The target was a DUF1508 domain-containing protein from Bordetella.

Target sequence: MGEAETDWRQADDYYWAGAPGWTICRVWVGGAYRYELWHTRDGVGRMVGSRASFQGAVALFEQQAKG

Starting antibody Fv, with the heavy (H:) and light (L:) chains each numbered sequentially: VH: QVQLVQSGAEVKKPGSSVKVSCKASGGSLYNYIISWVRQAPGQGLEWMGWILLKLGMANYAQKFQGRVIITADESSNTAYMELNSLKSEDTAVYYCAKDLHPARSGFGLNFNLILAIWGQGTMVTVSS VL: DIVLTQTPLSLPVSLGDQASISCRSSQSLVDGLGNNFLHWYLQKPGQSPKLLIYKASNRASGVPDRFSGSGSGTDFTLKISRVEAEDLGVYFCSQSYQTHIVTFGAGTKLELK

Co-folded model of the target and the binder:
Amino acid sequence: MGEAETDWRQADDYYWAGAPGWTICRVWVGGAYRYELWHTRDGVGRMVGSRASFQGAVALFEQQAKG
Amino acid sequence: QVQLVQSGAEVKKPGSSVKVSCKASGGSLYNYIISWVRQAPGQGLEWMGWILLKLGMANYAQKFQGRVIITADESSNTAYMELNSLKSEDTAVYYCAKDLHPARSGFGLNFNLILAIWGQGTMVTVSS
Amino acid sequence: DIVLTQTPLSLPVSLGDQASISCRSSQSLVDGLGNNFLHWYLQKPGQSPKLLIYKASNRASGVPDRFSGSGSGTDFTLKISRVEAEDLGVYFCSQSYQTHIVTFGAGTKLELK
């Protein structure tokens, strides 16, 4: 998955599934929405980071995919 | 109406692991965040982490990262906390707690935790 | 990291007294909608903690109205208008303003003189 755009499928109004094991969730934080990038490995998910926009969370994923 | 019943007390040697269970009755854990909190003798409360079974998400307090694994099983309606590489300072009562509200709200997910229903606690003693 | 400081650490009372317990946060706990993510728990001797007050001022189900919470931002107070024997124990404040994270205060022991 070089720099090609990953399809993010919206599975519900609060989360999107991308590459295998990767999700973005919309989360209520302090009176505003934030978008959290999660990575599930071996059945255990962890938060990679959060951003103020969906596109920001996608950009964070792309940073992880390069490294 | 939901009740959380935890597994019995355990005595462990340093370096070993413990896995405490937390079974719910009167309602499903599926849509709720379940937290684990411990209390060393004579001390305050220390949050360890949580799980949301519906989405397979877990988060851990920095102090326990790498030593704690929190899991849950939908079919048995049971959450688990496993703590590895036990030390004497891990001697404590371990509690599970169910959040007040389902994690999903009309605005998205809500991880501002309010620990509404608590298990009875499980004493874990770590000694040689 | 958010630090919660409870005062006093020990509060001797006689039954029937009014009691007041303070919780101060190192950071504001109020969100853009005016919700304060500060909660109060009571742990009676030999028992699990029990939720008393959530979001600064909302009594949990079954909690008597002699318990009240107030405050906003960084300064919060739990009051008991007339202390009863069943109210004795350790009171903890807790914050969940930080998404995913829970912090507890050190506790205030409410005990008989």

Nothing here was measured: all structures and outcomes are computed predictions.

For the first candidate, carrying H:R104K/L:H100R, association with the target was predicted to be disfavored relative to the starting design. In CDR-H3, H:Arg104 had formed salt bridges with target Asp12 and Asp13 and lain against Tyr14. In CDR-L3, L:His100 had hydrogen-bonded to target Glu36 and packed against Trp38 and Met47. The mutant could not be placed reliably on the target. Both new side chains were positively charged, so shape may have mattered as well as charge, although the two mutations could not be judged separately.

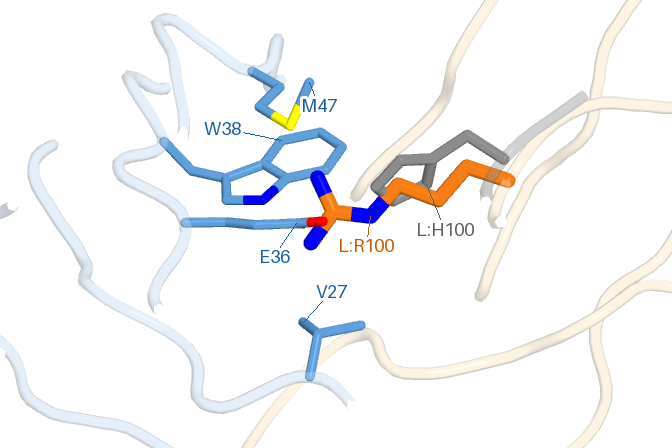
L:H100R, laid onto the earlier pose, is shown with target Val27, Glu36, Trp38 and Met47, with the old side chain gray, the new one orange and the target blue. The close-ups each come from a single predicted structure, whose polar contacts are dashed; only those that persist from model to model count as bonds in the text.

For the H:L109D variant, binding probably deteriorated. H:Leu109 had packed against target Tyr14, Cys25 and Val27 while its backbone paired with Arg26 and Trp28, much as neighboring strands do. With aspartate, no dependable complex emerged. A carboxylate is costly to strip of water, and this largely nonpolar patch presumably offered little in return.

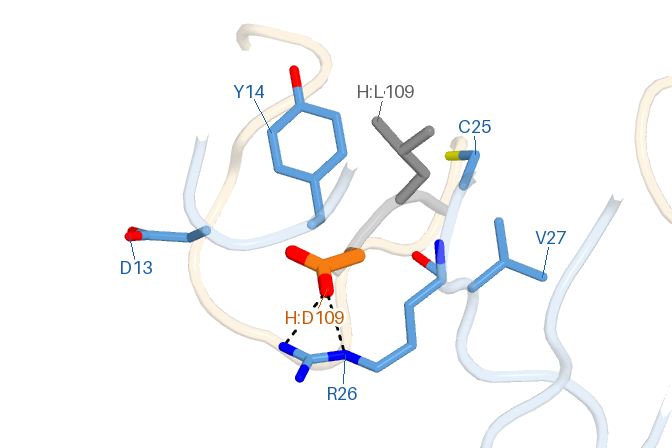
H:L109D is shown with target Tyr14, Cys25, Arg26 and Val27.

Computationally, the binder carrying H:G108V bound favorably compared with the starting design. Glycine had only grazed target Tyr14, Arg26 and Tyr33, whereas valine packed against Arg26, Trp28 and Tyr33, and neighboring H:Phe107 gained contact with Asp13. Valine probably filled unused space, and its preference for an extended backbone may have steadied the strand pairing. This became the best design so far.

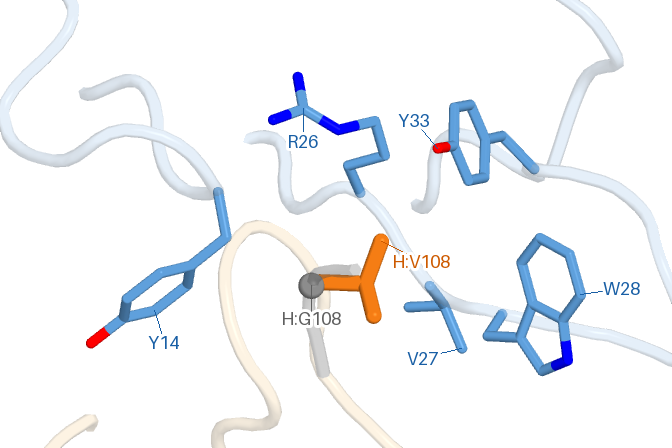
H:G108V is shown with target Arg26, Trp28 and Tyr33.

With H:A58G, the predicted association was on par with the best design so far. In CDR-H2, the backbone of H:Ala58 had hydrogen-bonded to that of target Gly45, while glycine merely brushed Gly45 and Trp38. Neither the methyl group nor that bond seemed decisive, and alanine stayed.

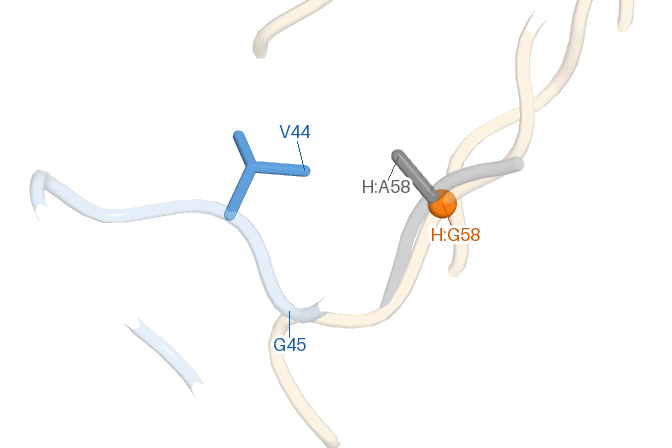
H:A58G is shown with target Val44 and Gly45.

For the H:F107W/H:L109V/L:D31T variant, predicted binding deteriorated sharply. H:Phe107 had rested on target Asp13 and Tyr33 and made a backbone hydrogen bond to Arg26. H:Leu109 had covered target Tyr14 and Cys25, and L:Asp31 in CDR-L1 had touched Gly30. The new binding arrangement was uncertain. A larger ring might have crowded the site, or the shorter valine might have left a gap, but no single cause could be assigned.

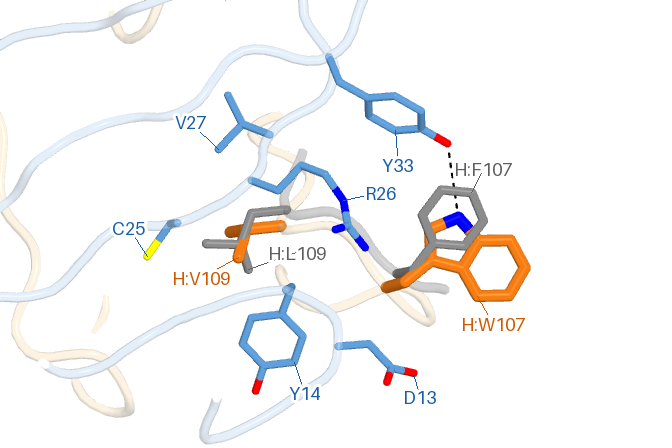
H:F107W and H:L109V are shown with target Asp13, Tyr14, Cys25, Arg26 and Tyr33.

The binder carrying H:W50I/L:G32T was computed to bind less well than the best design so far. H:Trp50 in CDR-H2 had packed against target Trp38, whereas isoleucine made no lasting contact. L:Thr32 skimmed target Gly30 and Gly31 just as glycine had. Losing the broad aromatic surface was therefore the likelier explanation, though it was not tested alone.

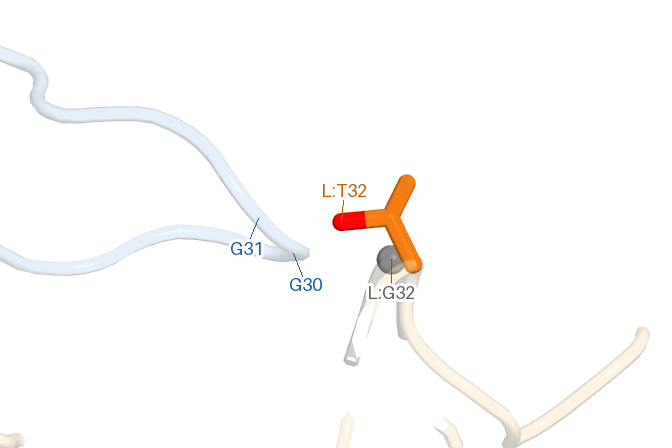
L:G32T is shown with target Gly30 and Gly31.

For H:G56T/H:F111M, association was strongly disfavored in the prediction. H:Gly56 in CDR-H2 had made a backbone hydrogen bond with target Gly45, and H:Phe111 in CDR-H3 had packed on Val27. The mutant had no well-defined position on the target. Threonine's branch next to the backbone might have strained CDR-H2, or flexible methionine might have been a poor substitute for a flat ring.

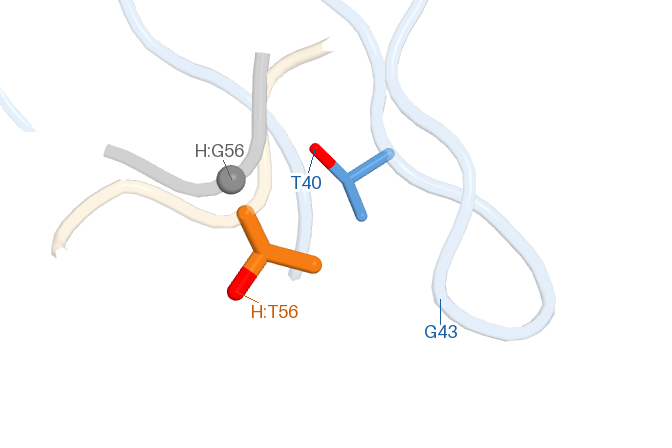
H:G56T is shown with target Thr40 and Gly43.

For the H:M57L/L:G32N variant, binding probably improved. H:Met57 had reached both target Cys25 and Trp38, and leucine kept only the Trp38 contact. L:Asn32 packed against target Gly31, in a loop that glycine had hardly reached. Leucine has less flexibility to lose on binding, and asparagine offers an amide to exposed loop backbone, so either could have helped. Both mutations were carried forward.

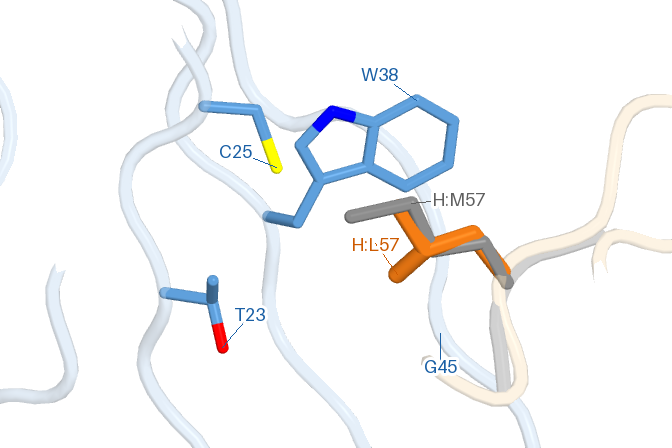
H:M57L is shown with target Cys25 and Trp38.

Computationally, the binder carrying H:F107Y/L:T99L bound far less well than the best design so far. H:Phe107 had lain against target Asp13, Arg26 and Tyr33, and L:Thr99 in CDR-L3 against Val29. No trustworthy placement was found for the mutant. Both mutations enlarged side chains already touching the target, so crowding at either site was plausible.

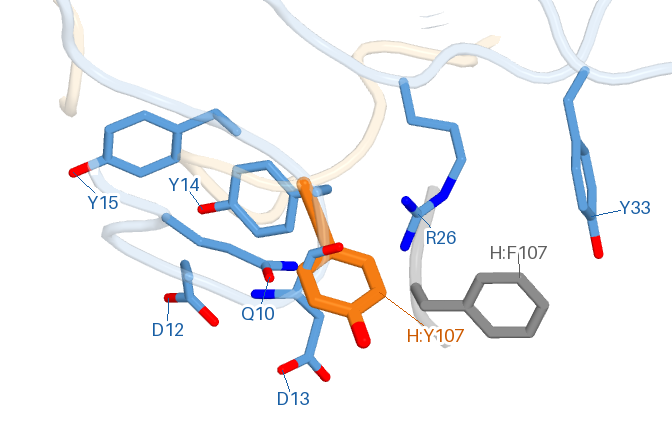
H:F107Y, laid onto the earlier pose, is shown with target Asp13, Tyr14, Arg26 and Tyr33.

For the binder carrying L:L33V, the modelled association matched that of the best design so far. L:Leu33 had packed against target Trp28, whereas the shorter valine only glanced off Gly31. Elsewhere, L:His100 gained packing on target Trp38. The leucine contact appeared dispensable or was offset, and the mutation was not kept.

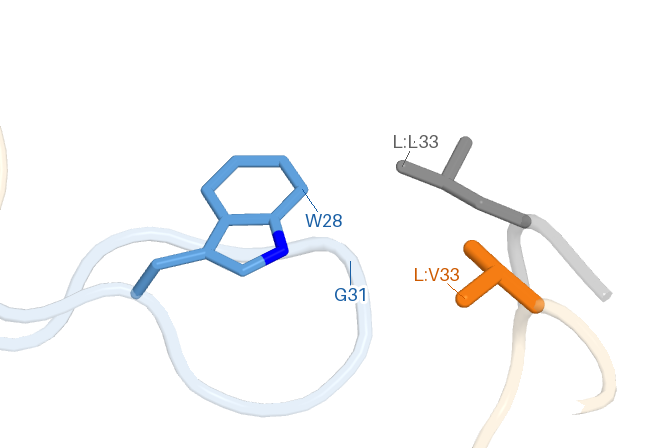
L:L33V is shown with target Trp28 and Gly31.

For the H:L52F variant, binding was predicted to improve. Leucine at this CDR-H2 position had made no persistent contact, and phenylalanine only just reached target Tyr14. So faint a contact hardly explained the gain; the ring may instead have supported the surrounding binder loops. H:Phe52 joined the best design so far.

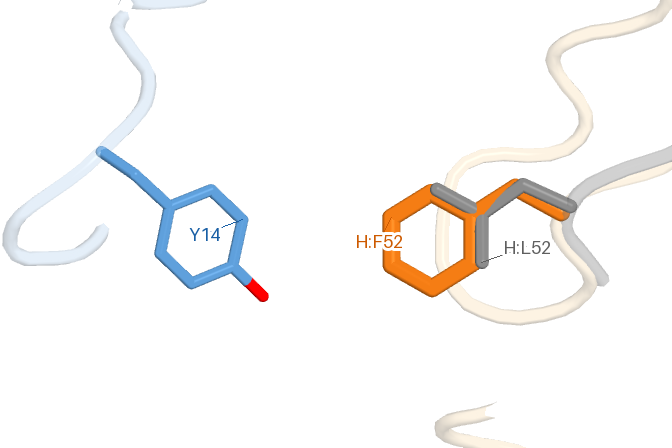
H:L52F is shown with target Tyr14.

Computationally, the binder carrying H:A58N bound comparably to the best design so far. H:Ala58 by then only grazed target Trp38 and Gly45, and asparagine added a hydrogen bond to the Gly45 backbone. Meanwhile, H:Phe107 traded packing on target Asp13 for Arg26 and Tyr33. A new hydrogen bond often just replaces one to water, which may explain the lack of benefit. Alanine was again retained.

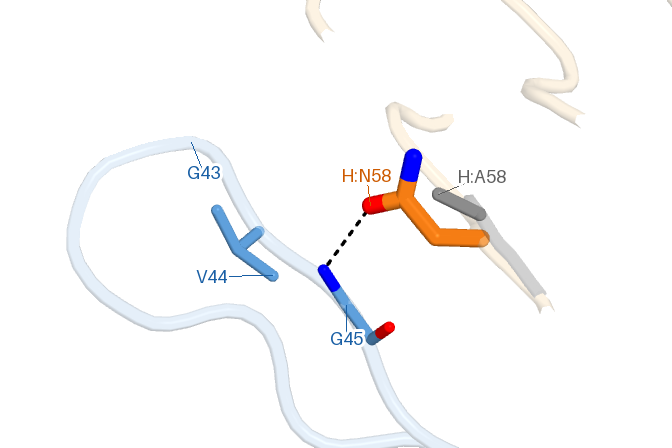
H:A58N is shown with target Gly43, Val44 and Gly45.

With H:Y30R/H:L53M, the expected association was about level with the best design so far. Neither position, in CDR-H1 and CDR-H2 respectively, held onto the target before or after mutation. That distance from the interface probably accounted for the tolerance, and the pair was set aside.

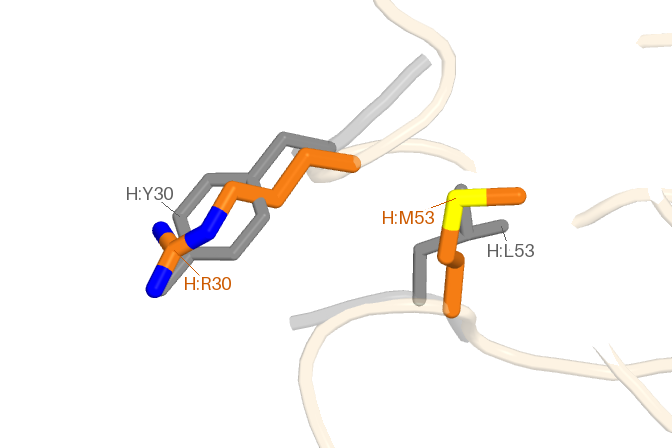
H:Y30R and H:L53M are shown, with no target residue close enough to be drawn.

For the H:F52T variant, predicted binding deteriorated greatly. Threonine lost the light touch on target Tyr14, but leucine had lacked it too, so target contacts were an incomplete explanation. Together, the three residues suggested that the position benefited from hydrophobic bulk, perhaps to brace the binding surface from within.

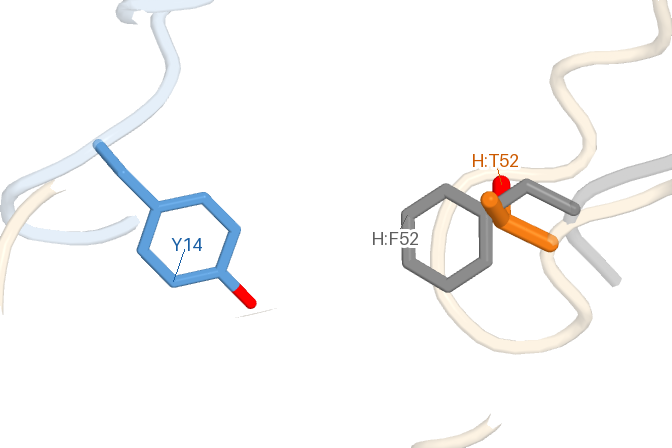
H:F52T is shown with target Tyr14.

The binder carrying H:V108P was computed to bind much less well than the best design so far. H:Val108 had nestled against target Arg26, Val27, Trp28 and Tyr33, and with proline the complex could not be modelled with confidence. Proline restricts the backbone and lacks an amide hydrogen, so it probably distorted the stretch in which both neighbors hydrogen-bonded to the target strand.

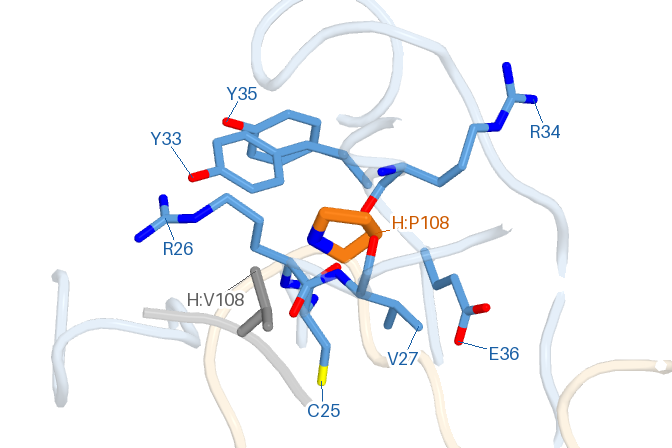
H:V108P, laid onto the earlier pose, is shown with target Arg26, Val27 and Tyr33.

For H:F52R/H:R104Y/H:V108L, association was predicted to be heavily disfavored. The mutations replaced the ring near target Tyr14 with a charge, removed the partner of Asp12 and Asp13, and lengthened the side chain lying against Arg26, Trp28 and Tyr33. The resulting pose was unreliable, and any of the three might have been responsible.

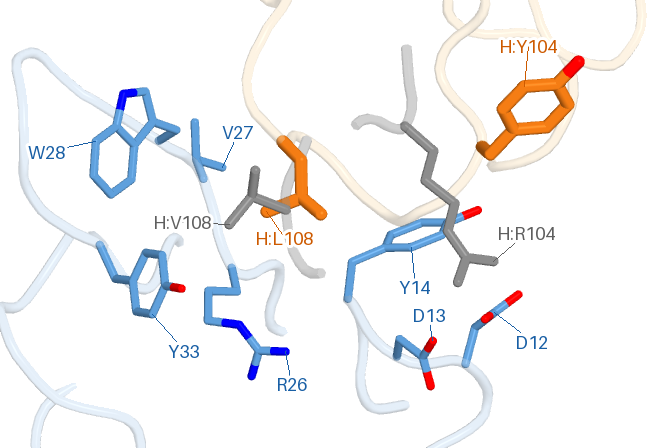
H:R104Y and H:V108L, laid onto the earlier pose, are shown with target Asp12, Asp13, Arg26, Trp28 and Tyr33.

For the H:L55F/H:R104S/H:F107Y variant, binding probably weakened. In CDR-H2, H:Phe55 extended leucine's packing on target Tyr15 to include Tyr14. H:Ser104 hydrogen-bonded to target Tyr14 and packed on it, but both salt bridges disappeared. H:Tyr107 kept the backbone bond to target Arg26 and lost the packing on Asp13. The added contacts may not have repaid the loss of charge pairing at this acidic patch.

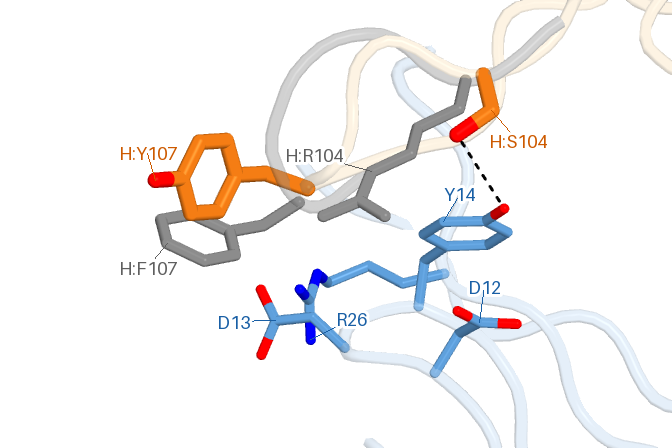
H:F107Y and H:R104S are shown with target Asp12, Asp13, Tyr14 and Arg26.

Computationally, the binder carrying H:G56R/H:F107G/H:N110R bound favorably compared with the best design so far. H:Gly56 by then only skirted target Thr40, Gly43 and Gly45, while H:Arg56 made a backbone hydrogen bond with Gly45, so glycine was not required there. H:Gly107 gave up packing on target Asp13 but kept the backbone bond to Arg26. H:Asn110 had made no steady contact, whereas arginine packed on target Trp28, a natural partnership between a flat cation and an aromatic ring. H:Arg104 lost its salt bridge to target Asp12. All three mutations were kept, and their separate contributions remained unknown.

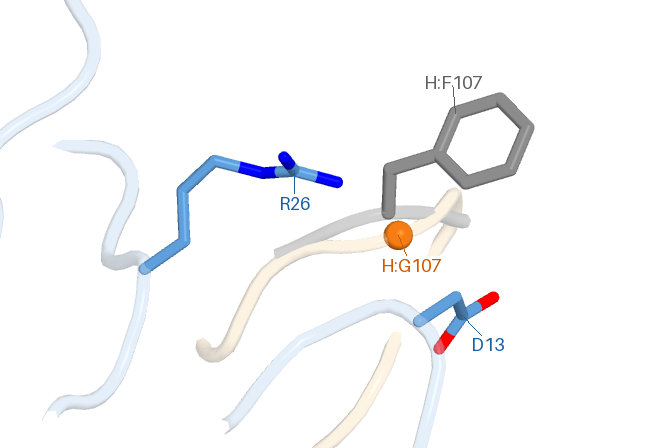
H:F107G is shown with target Asp13 and Arg26.

This was the best design overall, with a confidently modelled interface and far better predicted binding than the start. It carried H:L52F/H:G56R/H:M57L/H:F107G/H:G108V/H:N110R/L:G32N.

Final sequence: VH: QVQLVQSGAEVKKPGSSVKVSCKASGGSLYNYIISWVRQAPGQGLEWMGWIFLKLRLANYAQKFQGRVIITADESSNTAYMELNSLKSEDTAVYYCAKDLHPARSGGVLRFNLILAIWGQGTMVTVSS VL: DIVLTQTPLSLPVSLGDQASISCRSSQSLVDNLGNNFLHWYLQKPGQSPKLLIYKASNRASGVPDRFSGSGSGTDFTLKISRVEAEDLGVYFCSQSYQTHIVTFGAGTKLELK

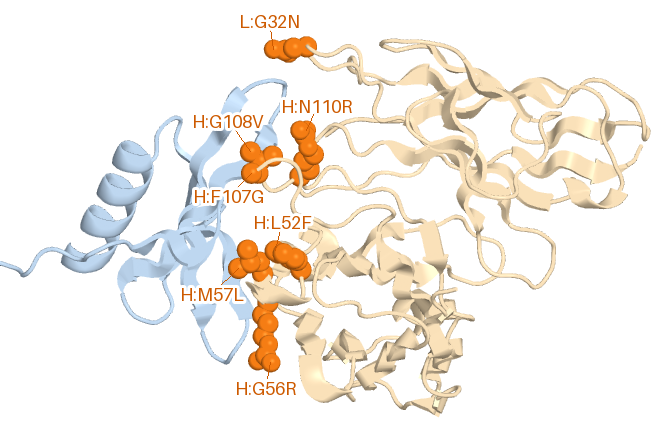
The final complex is shown with the target pale blue, the binder pale orange and the side chains that differ from the start as orange spheres.

The predictions favored a binder whose CDR-H3 paired with the target strand from Arg26 to Trp28, with valine at H:108 and leucine at H:109 supplying hydrophobic packing. H:Phe111 covered target Val27 and H:Arg110 lay on Trp28, while H:107 could make its bond without a side chain. The preferred design also met the acidic patch with positive charges, H:Lys54 at target Asp12 and H:Arg104 at Asp13.

Beyond that core, it placed H:Trp50 and H:Leu57 on target Trp38, H:Leu55 on Tyr15 and a bulky hydrophobic ring at H:52. The backbones of H:Arg56 and H:Ala58 bonded to target Gly45, and framework H:Tyr60 and H:Gln65 reached Arg46. Small or polar light-chain side chains completed the surface: L:Asn32 at target Gly30, L:Thr99 at Val29 and L:His100 at Glu36.

The predictions argued most directly against aspartate at H:109, proline at H:108 and threonine at H:52. Replacing H:Arg104 or H:Trp50, or enlarging the ring at H:107, also looked unfavorable, but only alongside other mutations, so those cautions were less certain.